# Shaping an antibody against a PAS sensor domain

An arginine projects from a helix of the target, a PAS sensor domain-containing protein from Actinomycetes, toward the heavy-chain loops of an antibody Fv. Around it lie histidines, flexible loops and a stretch of strands.

Target sequence: MNRTIAEAALDSAEDAIITVDTTGHITSWNPAAQTVFGHSADEAIGQTLALIIPAEHRARHMAGFHHAMDSGNLTHEGRPARVIGTKADGAHIDLEMTLGVIDGENDAPSGVVAVLRRGATEPISFVP

Starting design: VH: EVQLVESGGGLVQPGGSLRLSCAASGFTLKYQFMHWVRQAPGKGLEWVASIQPSESATSYADSVKGRFTISADTSKNTAYLQMNSLRAEDTAVYYCARDRGGYDFYLDADGIAYWGQGTLVTVSS VL: DIQMTQSPSSLSASVGDRVTITCRASQSVFSALAWYQQKPGKAPKLLIYSASSLESGVPSRFSGSRSGTDFTLTISSLQPEDFATYYCQQYLRYPYTFGQGTKVEIK

Every structure and binding outcome here comes from computation, with nothing tested in the laboratory. Antibody residues are marked heavy or light and numbered sequentially along each chain; unmarked residues belong to the target.

Initially, heavy D99 and heavy D110 form salt bridges with that arginine, R60, while light R66 pairs with D94. Each round modifies the running best and is compared with it.

## Round 1

What happens with heavy Y31->K in CDR-H1, heavy Y103->A in CDR-H3 and light S52->V in CDR-L2?

The variant ranks worse and is dropped. In the starting design, heavy Y31 rests against H66 and H67 and hydrogen-bonds to D70, while the other two residues only graze the target. The variant cannot be placed reliably, so its contacts offer no explanation.

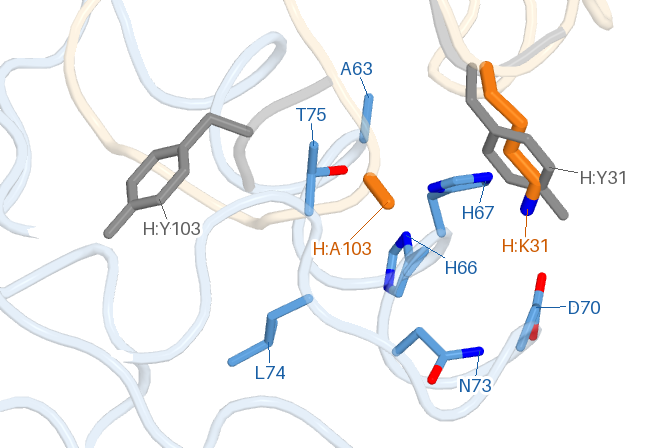
Heavy Y31->K and Y103->A on the earlier pose near H66, H67, D70 and T75, with old side chains gray, new ones orange and target residues blue. These views use one predicted model apiece and draw its polar contacts as dashes; the description keeps to bonds found in a majority of the models.

## Round 2

How does light F30->L in CDR-L1 fare?

Predicted binding is improved, making this the running best. Leucine keeps the ring's contacts with I84 and H92 and adds I93, suggesting that an aliphatic side chain fits this strand surface better. Elsewhere, light Y94 gains E56, while heavy Y31 leaves H66 and heavy D108 loses its bond to the R82 backbone.

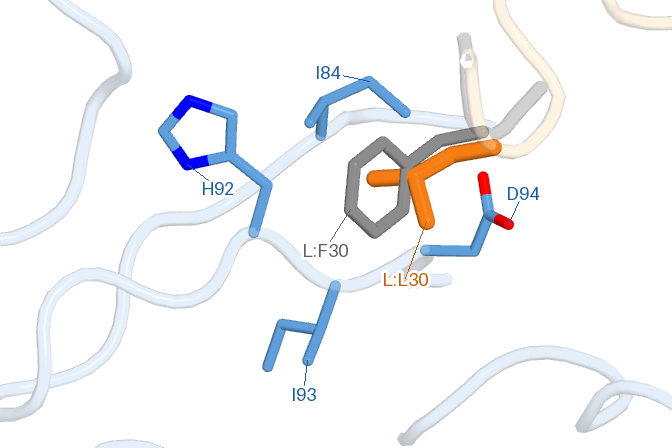
Light F30->L beside I84, H92, I93 and D94.

## Round 3

What follows from heavy D104->N and L107->Q in CDR-H3, with light L92->F in CDR-L3?

Predicted binding is reduced, and the set is discarded. Heavy 104 loses its hydrogen bond to T75, and heavy 107 gives up H61, V83 and M97, a largely nonpolar patch that may suit glutamine poorly. Light F92 retains I84 and H92 and bonds to H57 through its backbone. No replacement can be blamed individually.

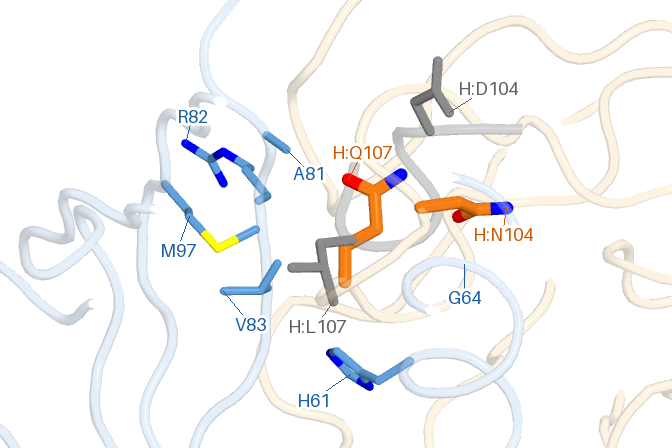
Heavy D104->N and L107->Q near H61, V83 and M97, with the old binder laid onto the new pose.

## Round 4

What does heavy L107->I do alone?

The design ranks about the same, so leucine stays. Isoleucine makes no lasting target contact, while light Y96 gains a hydrogen bond to R60. Leucine's contacts with H61, V83 and M97 may therefore be dispensable, or their loss may be offset.

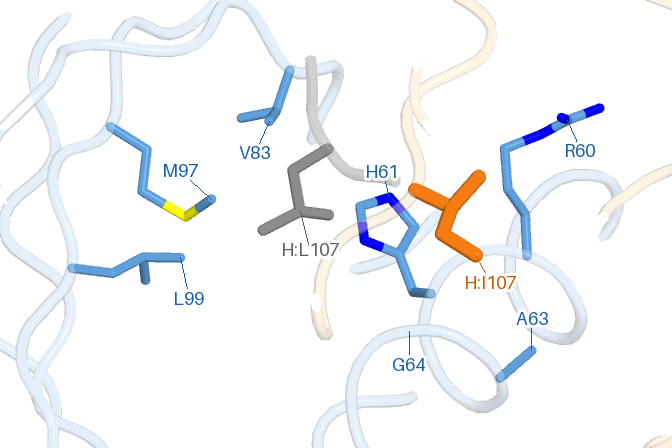
Heavy L107->I near H61, V83 and M97.

## Round 5

What comes of pairing heavy Y103->D with D104->N?

Predicted binding is unchanged, and neither is kept. Heavy 103 goes from lying against H67 to merely brushing it. Heavy N104 preserves the hydrogen bond to T75, which evidently needs no charge. This also suggests that the asparagine alone does not explain round 3.

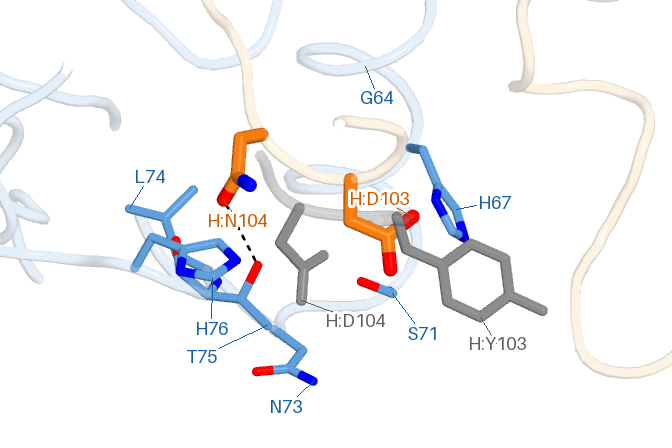
Heavy Y103->D and D104->N near H67 and T75.

## Round 6

How do heavy F105->T, L107->W and D110->G in CDR-H3 combine with light L92->I?

The ranking holds level, and the running best stands. The pose shifts, with tryptophan hydrogen-bonding to H61 and spreading over G64, F65, M97 and L99. Heavy 105 and 110 contribute little contact before or after. Light I92 keeps I84, loses H92 and gains a backbone bond to H57. The larger tryptophan footprint brings no net predicted gain here.

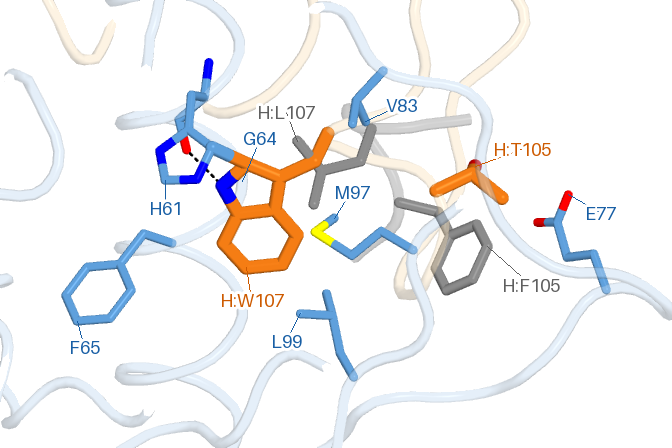
Heavy L107->W and F105->T near H61, F65, M97 and L99.

## Round 7

What is the effect of heavy Q52->I in CDR-H2?

Predicted affinity stays much the same, and glutamine remains. Isoleucine keeps A59 and trades A63 for R60. This helix face seems to accept either a polar or a nonpolar neighbor.

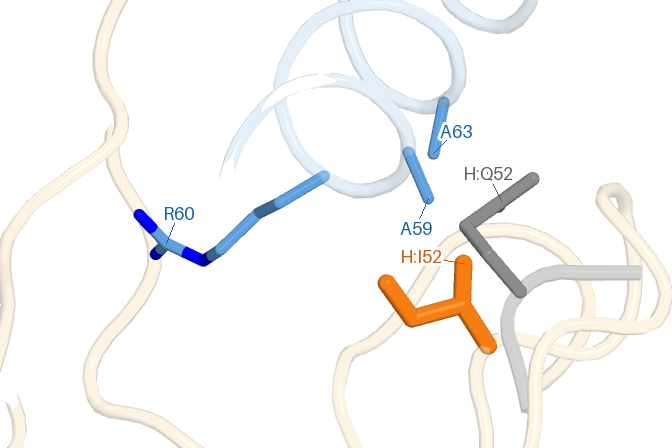
Heavy Q52->I beside A59, R60 and A63.

## Round 8

Where do heavy F105->N and light Y94->H, in CDR-L3, lead?

They leave predicted binding unchanged and are set aside. Asparagine hydrogen-bonds to H76, whereas phenylalanine has no stable partner in the running best. Histidine meets E56 as tyrosine does. An exposed hydrogen bond may add little because water offers a similar one.

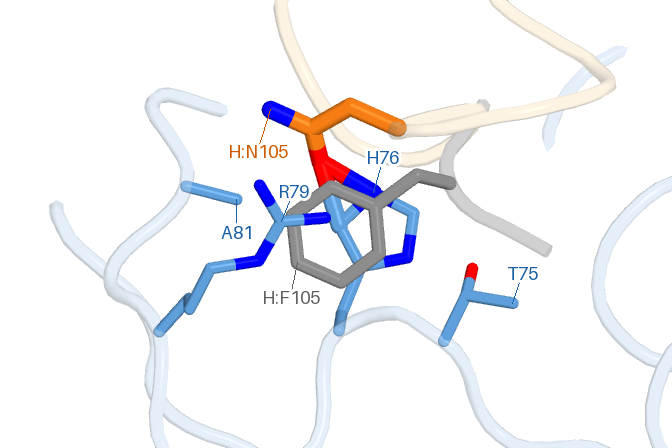
Heavy F105->N near T75 and H76.

## Round 9

How does heavy D104->H compare?

It ranks about equally, so aspartate stays. The pose moves, histidine only skims G64, and both the T75 hydrogen bond and light S50's contact with R82 disappear. The T75 bond appears nonessential.

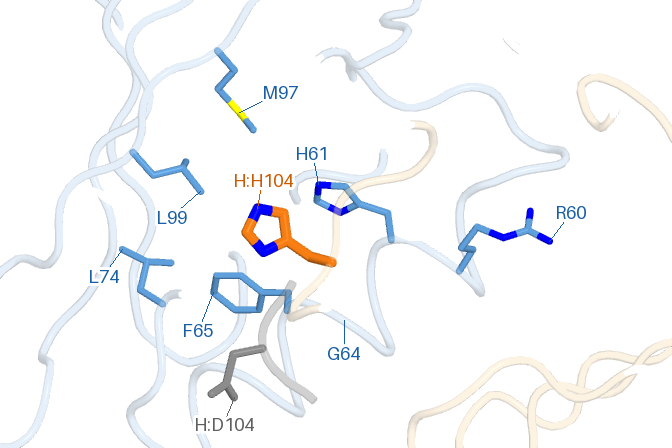
Heavy D104->H near R60, H61 and G64, with the old binder laid onto the new pose.

## Round 10

What about heavy A57->S in CDR-H2, heavy Y106->F in CDR-H3 and light Y94->W?

Predicted binding is unchanged, and none is adopted. Without its hydroxyl, heavy 106 leaves R60 for a hydrophobic cluster of L49, I52, I53, M97 and A114. Heavy 57 still grazes A59, and light 94 still meets E56. The contacts do not reveal why the extra burial earns nothing.

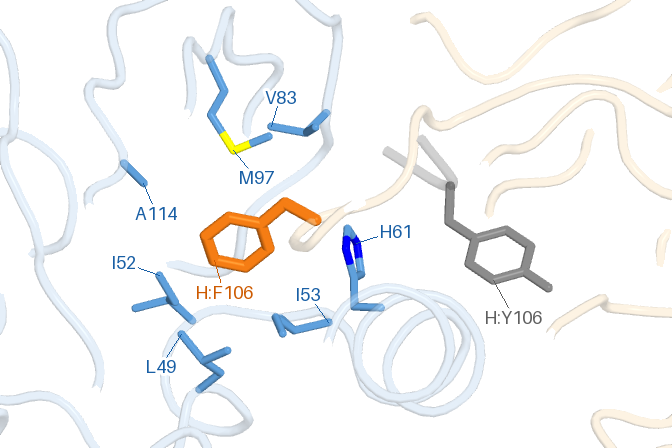
Heavy Y106->F near L49, I52, I53 and M97, with the old binder laid onto the new pose.

## Round 11

What results from heavy F33->D in CDR-H1, light S50->E in CDR-L2 and light L92->N?

The variant ranks far worse and is rejected. It has no dependable modelled position. The original residues touch R60, R82 and the I84/H92 surface, respectively. Losing nonpolar contact at heavy 33 or light 92 could be responsible, and offering acids to the arginines does not rescue the combination.

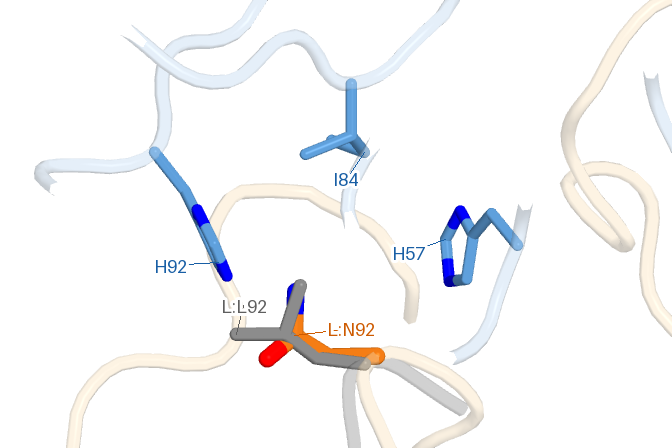
Light L92->N on the earlier pose near H57, I84 and H92.

## Round 12

How do heavy F33->L, Y103->D and D108->E perform with light L30->M?

Together they are expected to enhance affinity, and all enter the running best. Heavy L33 maintains contact with R60, while flexible light M30 extends across I84, H92 and I93 to D94. The new acids make only glancing contacts, heavy D103 with H67 and heavy E108 with A81 and R82. Heavy F105 gains A68, and heavy Y31 loses its D70 bond. Methionine's reach may help, but its contribution is not isolated.

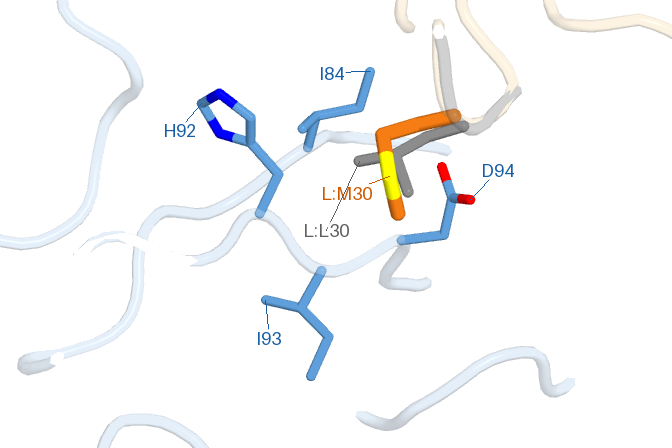
Light L30->M beside I84, H92, I93 and D94.

## Round 13

What happens with heavy L107->A and E108->S alongside light S50->D and S52->R?

This set is expected to reduce affinity and is dropped. Light 52 exchanges a hydrogen bond to R82 for a positive charge close to it, a plausible repulsion, though it also reaches E122. Light D50 touches R82 but loses the backbone bond. Both heavy positions engage the target only faintly, before and after.

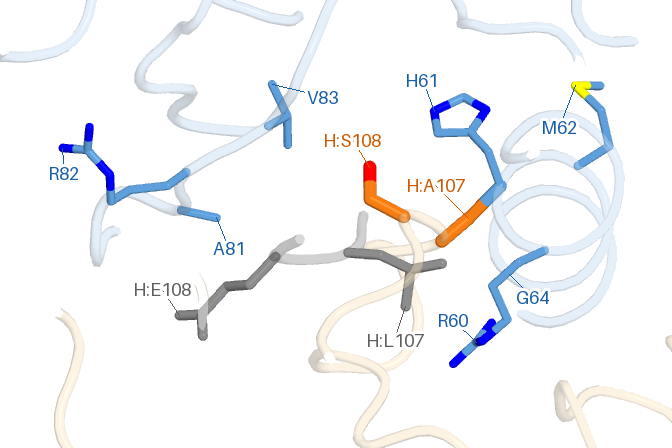
Heavy L107->A and E108->S near R60, H61, R82 and V83.

## Round 14

What do heavy F105->I and light R93->S, in CDR-L3, bring?

The pair ranks better and becomes the running best. Heavy 105 moves from G64, F65, A68 and L99 to L74, a suitably nonpolar partner. Light 93 largely withdraws from E56. New hydrogen bonds join heavy E108 to H57 and light S31 to R82, so the benefit may come from the loops resettling.

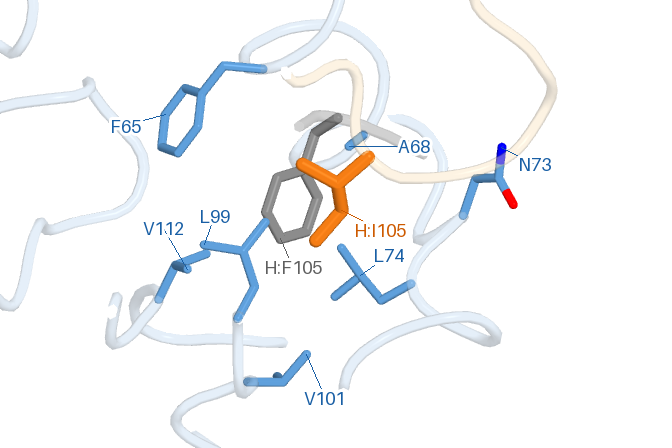
Heavy F105->I near F65, A68, L74 and L99.

## Round 15

What is the outcome of heavy E55->L in CDR-H2, with heavy G101->Y, D103->S and L107->W in CDR-H3?

Predicted binding is sharply reduced, and nothing is retained. Tryptophan reaches I52, I53, H61, V83, M97 and L116, where leucine meets A81. Heavy Y101 finds H76, and heavy S103 remains peripheral, while heavy L55 loses A63 and heavy E108 leaves H57. Tryptophan is tolerated in round 6, so the cause may lie in this combination, perhaps in restricting the loop by replacing glycine.

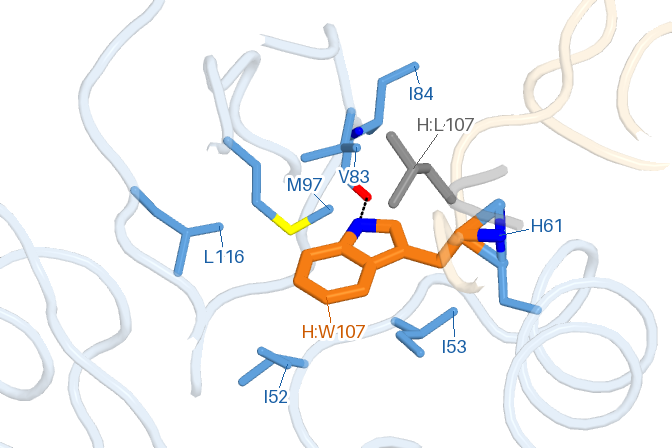
Heavy L107->W among I52, I53, H61, V83 and M97.

## Round 16

How does heavy G101->H fare with light S93->E?

The design ranks worse, leaving the running best in place. Glutamate puts a negative charge beside E56, probably unfavorably. Histidine presses against R60, which glycine only brushes, while heavy L107 loses A81 and heavy E108 loses its H57 bond. Either replacement could contribute.

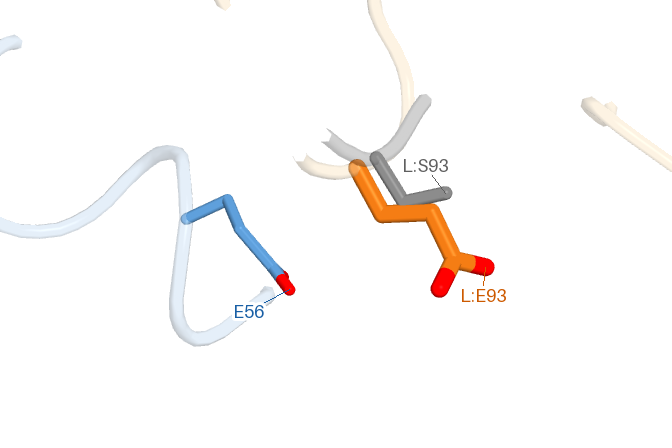
Light S93->E beside E56.

## Round 17

What follows from heavy Y31->V with light S50->Q and Y94->N?

Predicted binding is improved, and all three are kept. Heavy V31 retains H67, adds A63 and bonds to R60 through its backbone. Light Q50 adds a hydrogen bond to the R82 backbone, and light N94 bonds to E56 through its own backbone. Heavy G101 and light S53 gain bonds to R60 and R82, respectively, although heavy E108 loses H57 and I84. Smaller side chains at heavy 31 and light 94 may allow a closer approach.

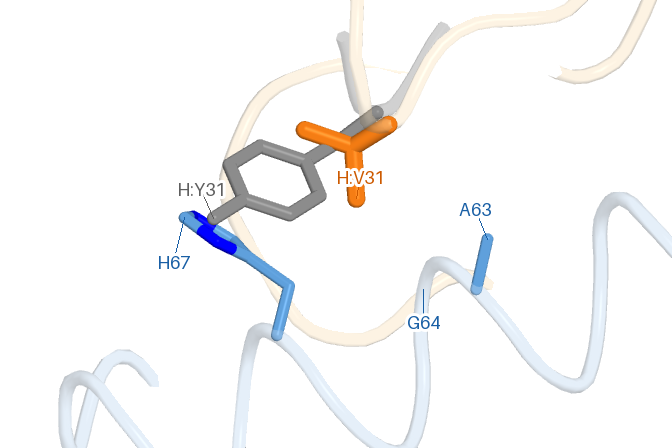
Heavy Y31->V beside A63, G64 and H67.

## What this target wants

The round 17 design is the overall best, ranking far better than the start with a confidently predicted interface.

Final design: VH: EVQLVESGGGLVQPGGSLRLSCAASGFTLKVQLMHWVRQAPGKGLEWVASIQPSESATSYADSVKGRFTISADTSKNTAYLQMNSLRAEDTAVYYCARDRGGDDIYLEADGIAYWGQGTLVTVSS VL: DIQMTQSPSSLSASVGDRVTITCRASQSVMSALAWYQQKPGKAPKLLIYQASSLESGVPSRFSGSRSGTDFTLTISSLQPEDFATYYCQQYLSNPYTFGQGTKVEIK

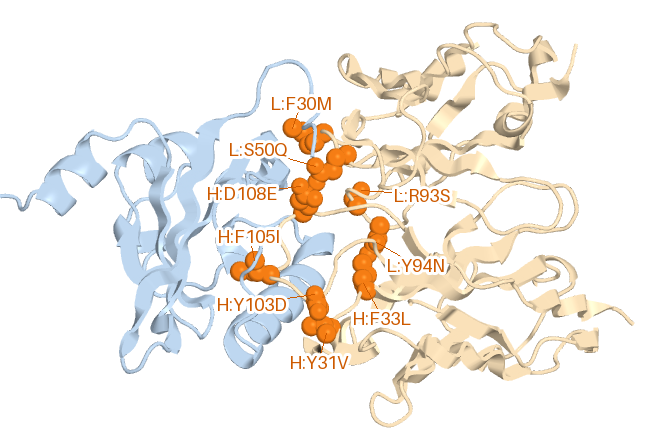
The whole final complex, with the target pale blue, the binder pale orange and side chains that differ from the start shown as orange spheres.

The predictions favor surrounding R60 with an acid at heavy 99, a nonpolar side chain at heavy 33 and backbone hydrogen bonds from heavy V31, G101 and G102. At R82, they favor neutral polar partners: light Q50, S52 and S53. Light S31 and framework light R66 hold D94.

Aliphatic side chains suit the nonpolar surfaces. Light M30 and L92 cover I84 and H92, heavy I105 meets F65, A68, L74 and L99, and heavy L107 lies against H76, A81, M97 and L99. Beside E56, the best design uses small, neutral residues, light S93 and N94.

The predictions argue against like charges beside R82 or E56, bulk at heavy 101, and acids at heavy 33 or light 50. These warnings come from combined replacements and remain inferences. Burying a large aromatic residue more extensively does not by itself guarantee better predicted binding.